The target was a helix-turn-helix transcriptional regulator from Bacillota, possibly a single domain of it.

Target sequence: MVHWTLHIIMGERRLKIAEVAREAGLAWETVSKIYKGQAEFVSLKTIDALCKALDCQPGDLLKRKEGV

Starting antibody Fv: VH: QVQLVQSGPEVKKPGASVKVSCKASGYTSTFDHFSWVRQAPGQGLEWLGWIFPDSGRTNYAQKFQGRVTMTTDTSTSTASMELRSLRSDDTAVYYCARGNTFGIIGGELIDVDYLDPWGQGTLVTVSS VL: DIQMTQSPVSLSASVGDRVTITCRASQSIYNYLNWYQQKPGRAPKLLIYYASTLHTGGPSRFSGRGSETEFSLTISSLQPEDFATYYCQQDLSDPLTFGQGTKLEIK

Computed backbone of the complex, before any changes:
Amino acid sequence: MVHWTLHIIMGERRLKIAEVAREAGLAWETVSKIYKGQAEFVSLKTIDALCKALDCQPGDLLKRKEGV
Amino acid sequence: QVQLVQSGPEVKKPGASVKVSCKASGYTSTFDHFSWVRQAPGQGLEWLGWIFPDSGRTNYAQKFQGRVTMTTDTSTSTASMELRSLRSDDTAVYYCARGNTFGIIGGELIDVDYLDPWGQGTLVTVSS
Amino acid sequence: DIQMTQSPVSLSASVGDRVTITCRASQSIYNYLNWYQQKPGRAPKLLIYYASTLHTGGPSRFSGRGSETEFSLTISSLQPEDFATYYCQQDLSDPLTFGQGTKLEIK
Repeated sequence: MVHWTLHIIMGERRLKIAEVAREAGLAWETVSKIYKGQAEFVSLKTIDALCKALDCQPGDLLKRKEGV
Repeated sequence: QVQLVQSGPEVKKPGASVKVSCKASGYTSTFDHFSWVRQAPGQGLEWLGWIFPDSGRTNYAQKFQGRVTMTTDTSTSTASMELRSLRSDDTAVYYCARGNTFGIIGGELIDVDYLDPWGQGTLVTVSS
Repeated sequence: DIQMTQSPVSLSASVGDRVTITCRASQSIYNYLNWYQQKPGRAPKLLIYYASTLHTGGPSRFSGRGSETEFSLTISSLQPEDFATYYCQQDLSDPLTFGQGTKLEIK
């Protein structure tokens, strides 16, 4: 199952949803849904904006784990 | 339940260094950090910095940048804070505290970062 | 740095009173505010996080509210064991900053 890991990166850097949203130029709700692992459809533009704001790669935002 | 136990009180002269240790017992998460906070006699709380034990990443308050070093030893679950070039106004109780970088409210992840638990405190006295 | 200003600096009240302590941030901190209780000679203890969430095991007489720049901690019916100093603290950004504290004395 593929899941978001944005909360891991943000936790390791002690970043808040509001700060990331502002830096990425994204709506708070957009970043919040990704943080909570609730986003199922996200544009490549949104992923790029997060990666620029966090200085990371798309693979740092997503992981695949086996399991239920 | 996590408990933080700190090293005993220290008496130092101006210009010396002090190292305060903080041992965690019980479960800790890889996303927990240790923060150090001090309280001068009759004064409020002042944050010095944090350390993530797994990565060793730190962030120090600018006031202490260059004078403080925080380290961890994951094999013993111990965080340490060293403060150098001590002055009389560094006399304070030094606390370690576990930082929780997210919480769960109503079943959802929330990006909180609160300090819980705290160690019992270590009095550091800097006297001439 | 985000400055946190508490009011009042000290307060005297009787057992059973309703007590409110306020905390103001120098800029919006959304809901990233925590409250701590510190009894004399003891370490601070978390009471409330994320502005209004009571820490597990905390007495229900404590409540927090507010957002952005204005926050309050309310004790609905003051008990003798509530004699302490109370600190607000923002966790939006480093450096973590605390209010100067409110010393609550029971008459």

All structures and binding outcomes described here came from computational prediction, not from measurement.

## Round 1: L:D94T

The light-chain mutation L:D94T increased predicted affinity, and the variant replaced the starting design as the reference. (H: and L: mark the antibody's heavy and light chains, each numbered sequentially; unprefixed residues are the target's.)

In CDR-L3, L:D94 had formed a salt bridge with R14, whereas threonine hydrogen-bonded to E19. A neutral hydroxyl probably suited this acidic neighbor, which would repel a carboxylate. Elsewhere, H:D113 moved its salt bridge from R14 to K16, and packing of H:H33 on R14 and H:F52 on E12 was lost.

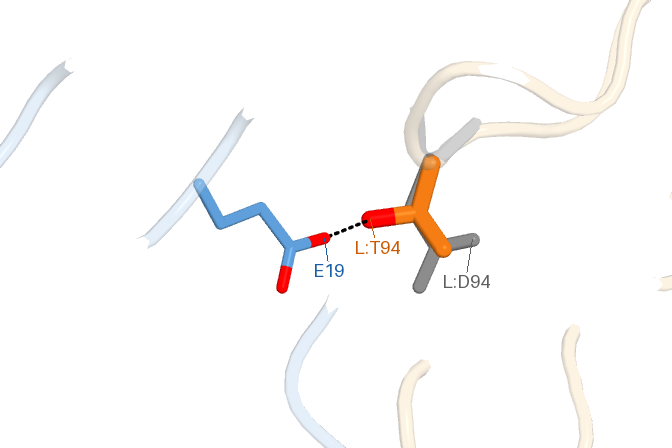
L:D94T near E19, with the old binder laid onto the new pose; close-ups show old side chains in gray, new ones in orange and target residues in blue. Here and below, any dashes link polar atoms that lie close in one sampled model; the text follows the consensus of the predictions, so the two can differ.

## Round 2: L:Y30N

With L:Y30N in CDR-L1, the design was predicted to bind more weakly than the reference. The tyrosine had rested against W28, and the variant could not be placed reliably. A small amide presumably offered the indole too little surface.

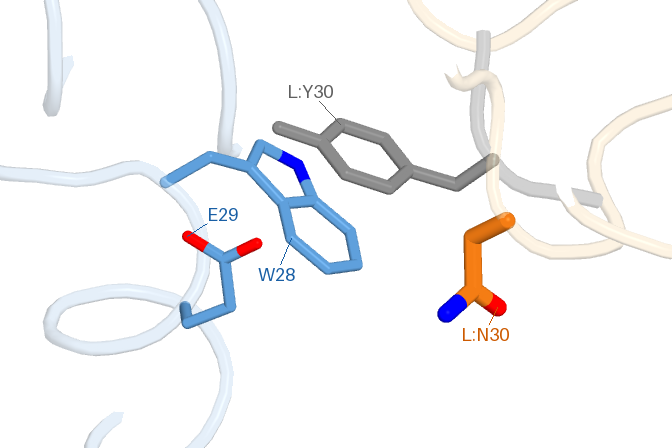
L:Y30N with W28 and E29.

## Round 3: L:Y30F and L:Y32L

Combining L:Y30F with L:Y32L made the modelled interface deteriorate sharply. Both CDR-L1 tyrosines had lain against W28, and without them the binding position became uncertain. Two hydroxyls and a ring disappeared together, so neither mutation could be blamed individually.

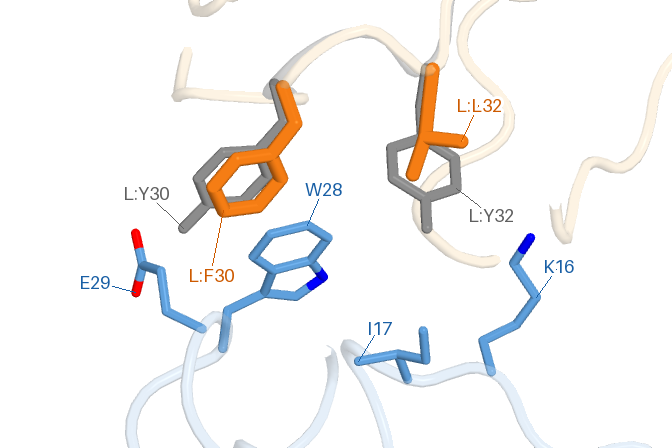
L:Y30F and L:Y32L laid onto the earlier pose, with K16, I17, W28 and E29.

## Round 4: H:F31Y, H:F52G and H:R57Q

The triple mutant H:F31Y, H:F52G, H:R57Q was superior by the score and became the reference. In CDR-H1, H:F31 had only grazed R14, while the tyrosine settled against G11, whose lack of a side chain lets a ring approach the helix. In CDR-H2, glycine gave up most of H:F52's contact with R14. H:R57 had also leaned on R14, but glutamine packed against R13 and hydrogen-bonded to its backbone.

H:D32 and L:T94 gained backbone hydrogen bonds to R14 and E19, respectively, and the bridge between H:D113 and K16 disappeared. Removing bulk and positive charge beside two target arginines may have helped, although no mutation was tested alone.

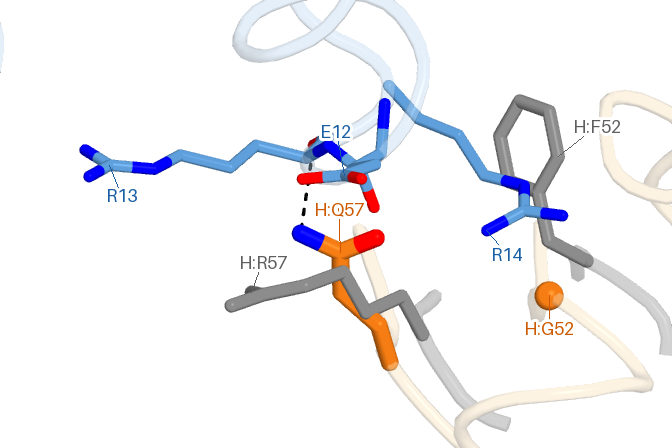
H:R57Q and H:F52G with E12, R13 and R14.

## Round 5: H:I110T

Predicted affinity fell steeply with H:I110T in CDR-H3. The isoleucine had made only marginal contact with Y35 and K36. The threonine made a backbone hydrogen bond to Y35, but the pose shifted. H:T101 reached G11 and L:Y32 reached K16, while H:Y31 left G11 and both H:T30 and H:D32 lost backbone hydrogen bonds to R14. In this setting, the new contacts apparently did not repay the disruption of CDR-H1.

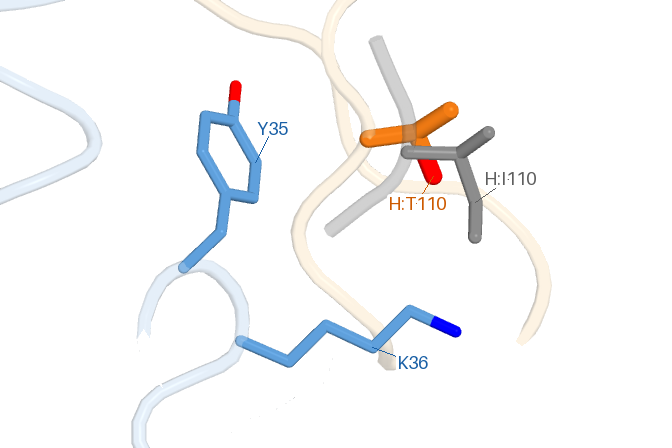
H:I110T with Y35 and K36.

## Round 6: H:D111W

H:D111W was far inferior to the reference by the score. This CDR-H3 aspartate had held K16 through a salt bridge and a backbone hydrogen bond, hydrogen-bonded to the I17 backbone, and packed against I17 and Y35. Tryptophan yielded no dependable pose, plausibly because a large neutral ring could not reproduce that polar fit.

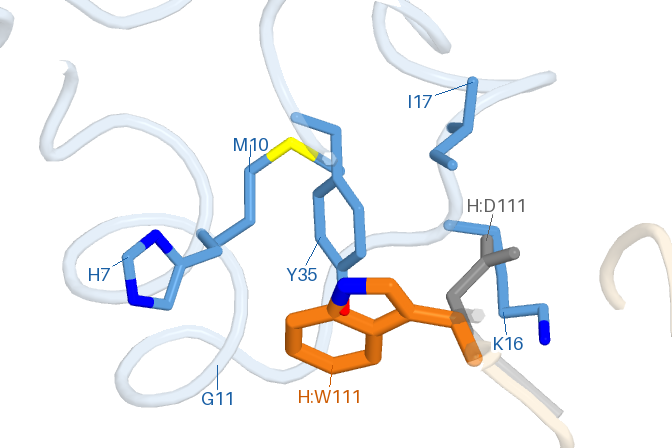
H:D111W laid onto the earlier pose, with H7, M10, G11, K16, I17 and Y35.

## Round 7: L:L92Y

L:L92Y left predicted affinity essentially unchanged, so the reference stood. The CDR-L3 leucine had touched A18. Tyrosine kept that contact and extended to W28, while L:Y30 gained a hydrogen bond to E29. The added contacts brought no evident benefit.

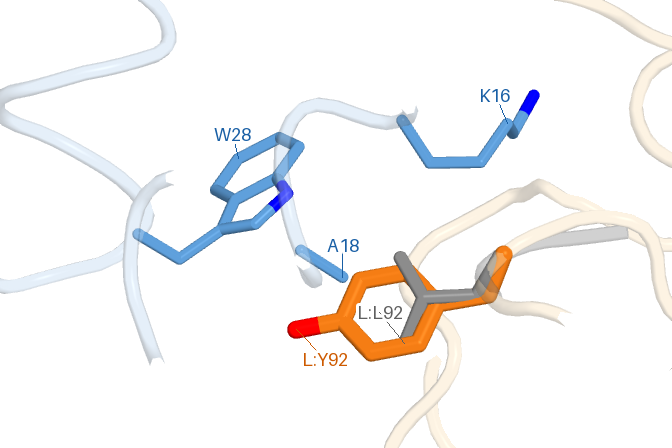
L:L92Y with K16, A18 and W28.

## Round 8: H:D111S

The H:D111S variant was predicted to bind much more weakly. The aspartate's network with K16, I17 and Y35 gave way to an uncertain pose. Since a small polar residue fared as poorly as a bulky one, the position probably required the carboxylate's charge and reach.

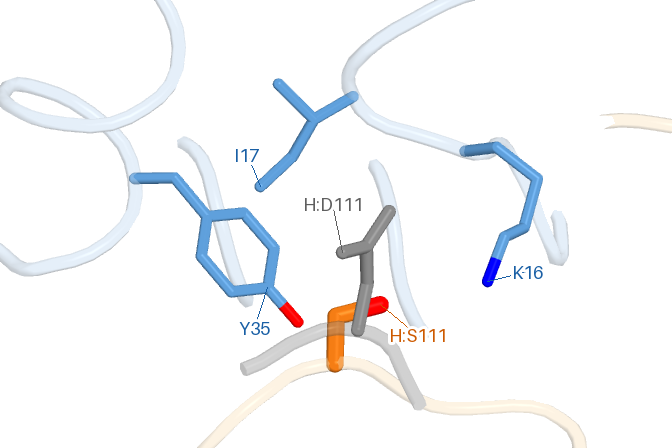
H:D111S laid onto the earlier pose, with K16, I17 and Y35.

## Round 9: H:D54Q and L:Y30F

The modelled interface deteriorated greatly when H:D54Q was paired with L:Y30F. In CDR-H2, H:D54 had formed a salt bridge with R14, but glutamine found no lasting partner. L:F30 still lay against W28, and H:H33 and H:W50 gained packing on R14 and K16, respectively. The lost charge pair was a plausible cause, though the missing tyrosine hydroxyl could also have contributed.

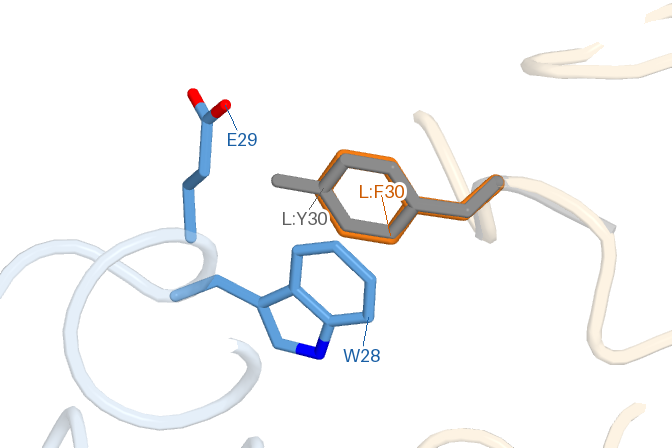
L:Y30F with W28 and E29.

## Round 10: L:L96F

L:L96F improved the modelled interface and was carried forward. The CDR-L3 leucine had made no consistent target contact, whereas phenylalanine reached K16. An aromatic face can cover a lysine's hydrocarbon stem and attract its charge, which may explain the gain.

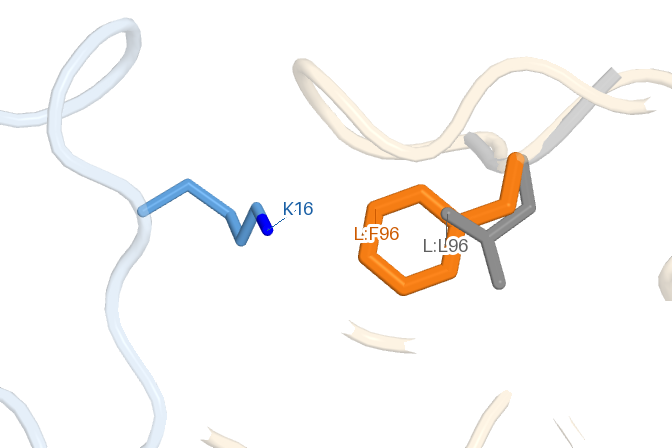
L:L96F with K16.

## Round 11: H:V112N

H:V112N caused a large decrease in predicted affinity. Both residues merely brushed K16, yet the pose moved. H:F102 came against G11 and R14, and H:D111 against K16, while H:Y31 left G11 and E12 and H:T30 lost its backbone hydrogen bond to R14. The valine may have mattered mainly by shaping CDR-H3.

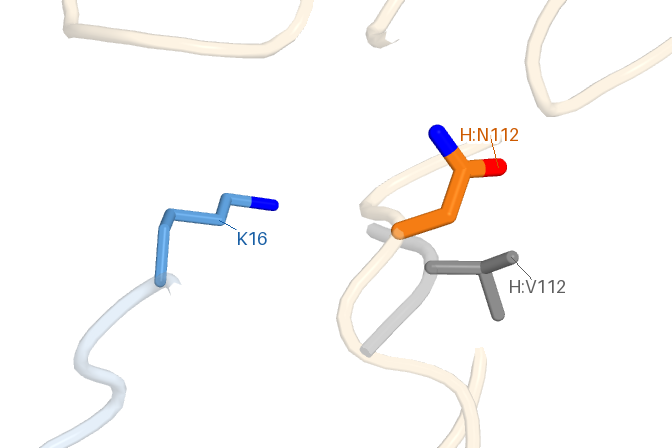
H:V112N with K16.

## Round 12: L:L92W

By the score, L:L92W was markedly inferior. Like the earlier tyrosine, tryptophan added W28 to the leucine's contact with A18. This time, however, L:S93 came away from E19 and H:Q57 lost a hydrogen bond to R14. The larger ring perhaps exceeded the available room.

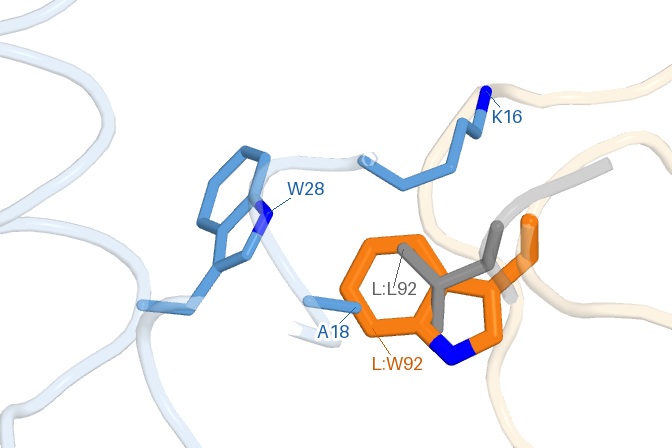
L:L92W with K16, A18 and W28.

## Round 13: H:D111S

H:D111S, now in the reference carrying L:F96, again lowered predicted affinity drastically. No reliable pose replaced the aspartate's hold on K16, I17 and Y35. The added ring beside K16 evidently could not stand in for the carboxylate.

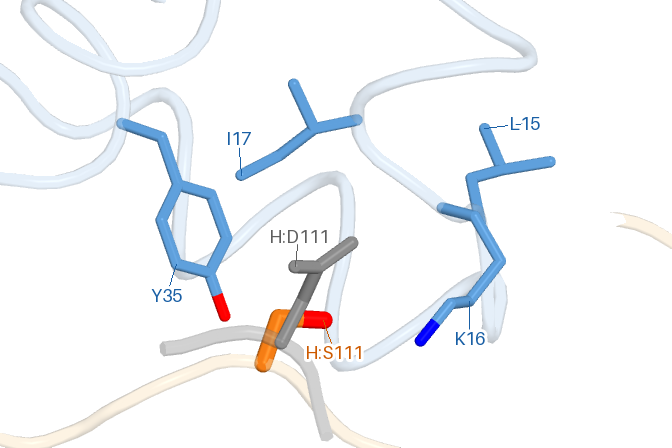
H:D111S laid onto the earlier pose, with L15, K16, I17 and Y35.

## Round 14: H:D54Y

The design bearing H:D54Y was predicted to bind more weakly. Tyrosine lost the aspartate's salt bridge with R14 and made no persistent contact of its own. The H:Q57 hydrogen bond to R14 also vanished. Together with the glutamine result, this suggested a preference for negative charge here.

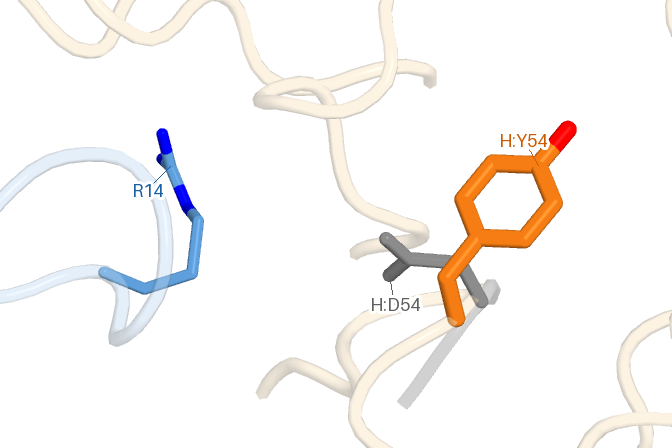
H:D54Y with R14.

## Round 15: L:Y32F

With L:Y32F, the modelled interface deteriorated severely. The tyrosine had packed against W28, and the variant could not be positioned with confidence, although the ring remained. The hydroxyl therefore seemed important, for reasons the contacts did not reveal.

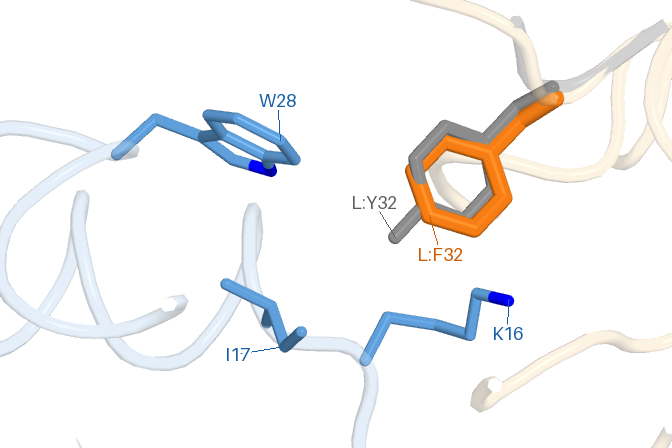
L:Y32F laid onto the earlier pose, with K16, I17 and W28.

## Round 16: H:I110T and H:D113F

Together, H:I110T and H:D113F were predicted to make the antibody bind more tightly, and both entered the reference. Threonine kept only the isoleucine's faint contact with Y35. H:D113 had by now scarcely reached K16, whereas phenylalanine packed against both R14 and K16.

A ring between two long cationic side chains offered a plausible explanation. However, H:D113F was never tested alone, and the poor showing of H:I110T by itself had come before L:L96F, so the credit could not be divided.

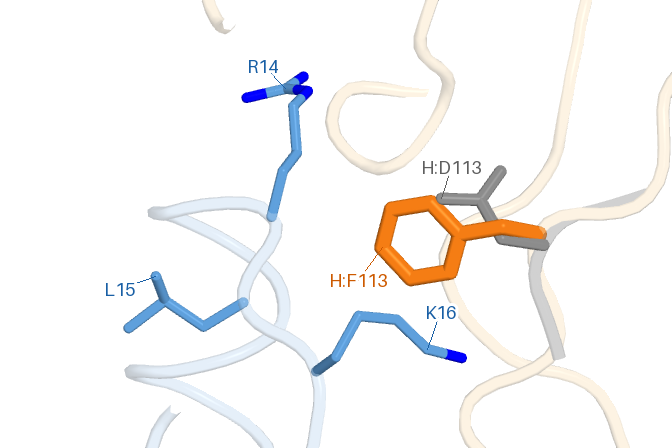
H:D113F with R14, L15 and K16.

## Round 17: H:Y31F, H:L109M and L:Y32I

Predicted affinity decreased heavily with H:Y31F, H:L109M and L:Y32I. The original residues had packed at separate places: H:Y31 on G11 and E12, H:L109 on H7 and Y35, and L:Y32 on W28. The variant had no trustworthy pose. The earlier sensitivity of L:Y32 made it a suspect, but the three effects were not separable.

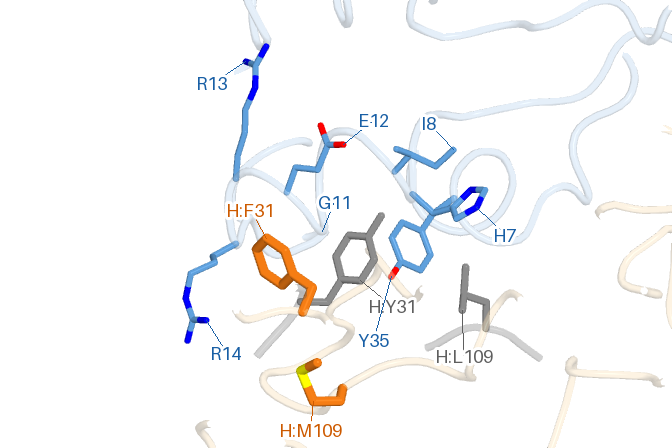
H:Y31F and H:L109M with H7, I8, G11, E12, R13, R14 and Y35.

## What the predictions favored

The best design was that of round 16, carrying H:F31Y, H:F52G, H:R57Q, H:I110T, H:D113F, L:D94T and L:L96F. It was far superior to the start by the score, with a confidently modelled interface.

Final sequence: VH: QVQLVQSGPEVKKPGASVKVSCKASGYTSTYDHFSWVRQAPGQGLEWLGWIGPDSGQTNYAQKFQGRVTMTTDTSTSTASMELRSLRSDDTAVYYCARGNTFGIIGGELTDVFYLDPWGQGTLVTVSS VL: DIQMTQSPVSLSASVGDRVTITCRASQSIYNYLNWYQQKPGRAPKLLIYYASTLHTGGPSRFSGRGSETEFSLTISSLQPEDFATYYCQQDLSTPFTFGQGTKLEIK

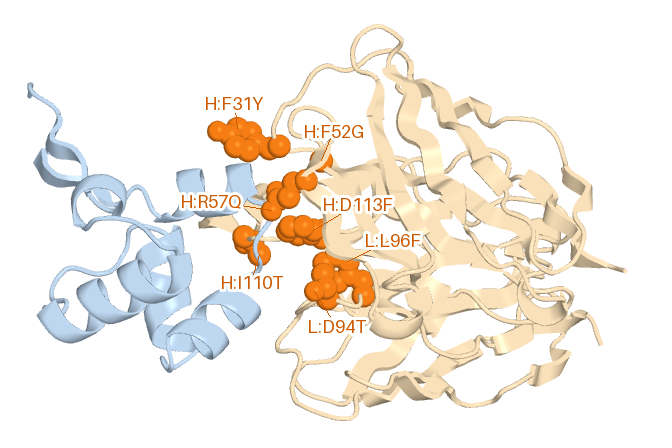
The final complex, with the target in pale blue, the binder in pale orange and side chains differing from the start as orange spheres.

The predictions favored surrounding the target's R14 and K16 loop with both acidic and aromatic side chains. H:D54 paired with R14 and H:D111 with K16, while H:W50, H:F113 and L:F96 supplied rings. Polar residues at the margins, H:Q57 and L:T94, hydrogen-bonded to the R13 backbone and E19.

On the neighboring helices, the preferred design placed tyrosines at L:Y30 and L:Y32 against W28 and at H:Y31 against G11 and E12. It also kept the nonpolar H:L109 on H7 and Y35 and the acidic H:E108 on K36, though neither was tested alone.

The predictions argued against neutralizing H:D54 or H:D111, shrinking L:Y30, removing the L:Y32 hydroxyl, or enlarging L:L92 to tryptophan. They also disfavored CDR-H3 changes, such as H:V112N, that shifted the pose and loosened CDR-H1 from G11 and R14.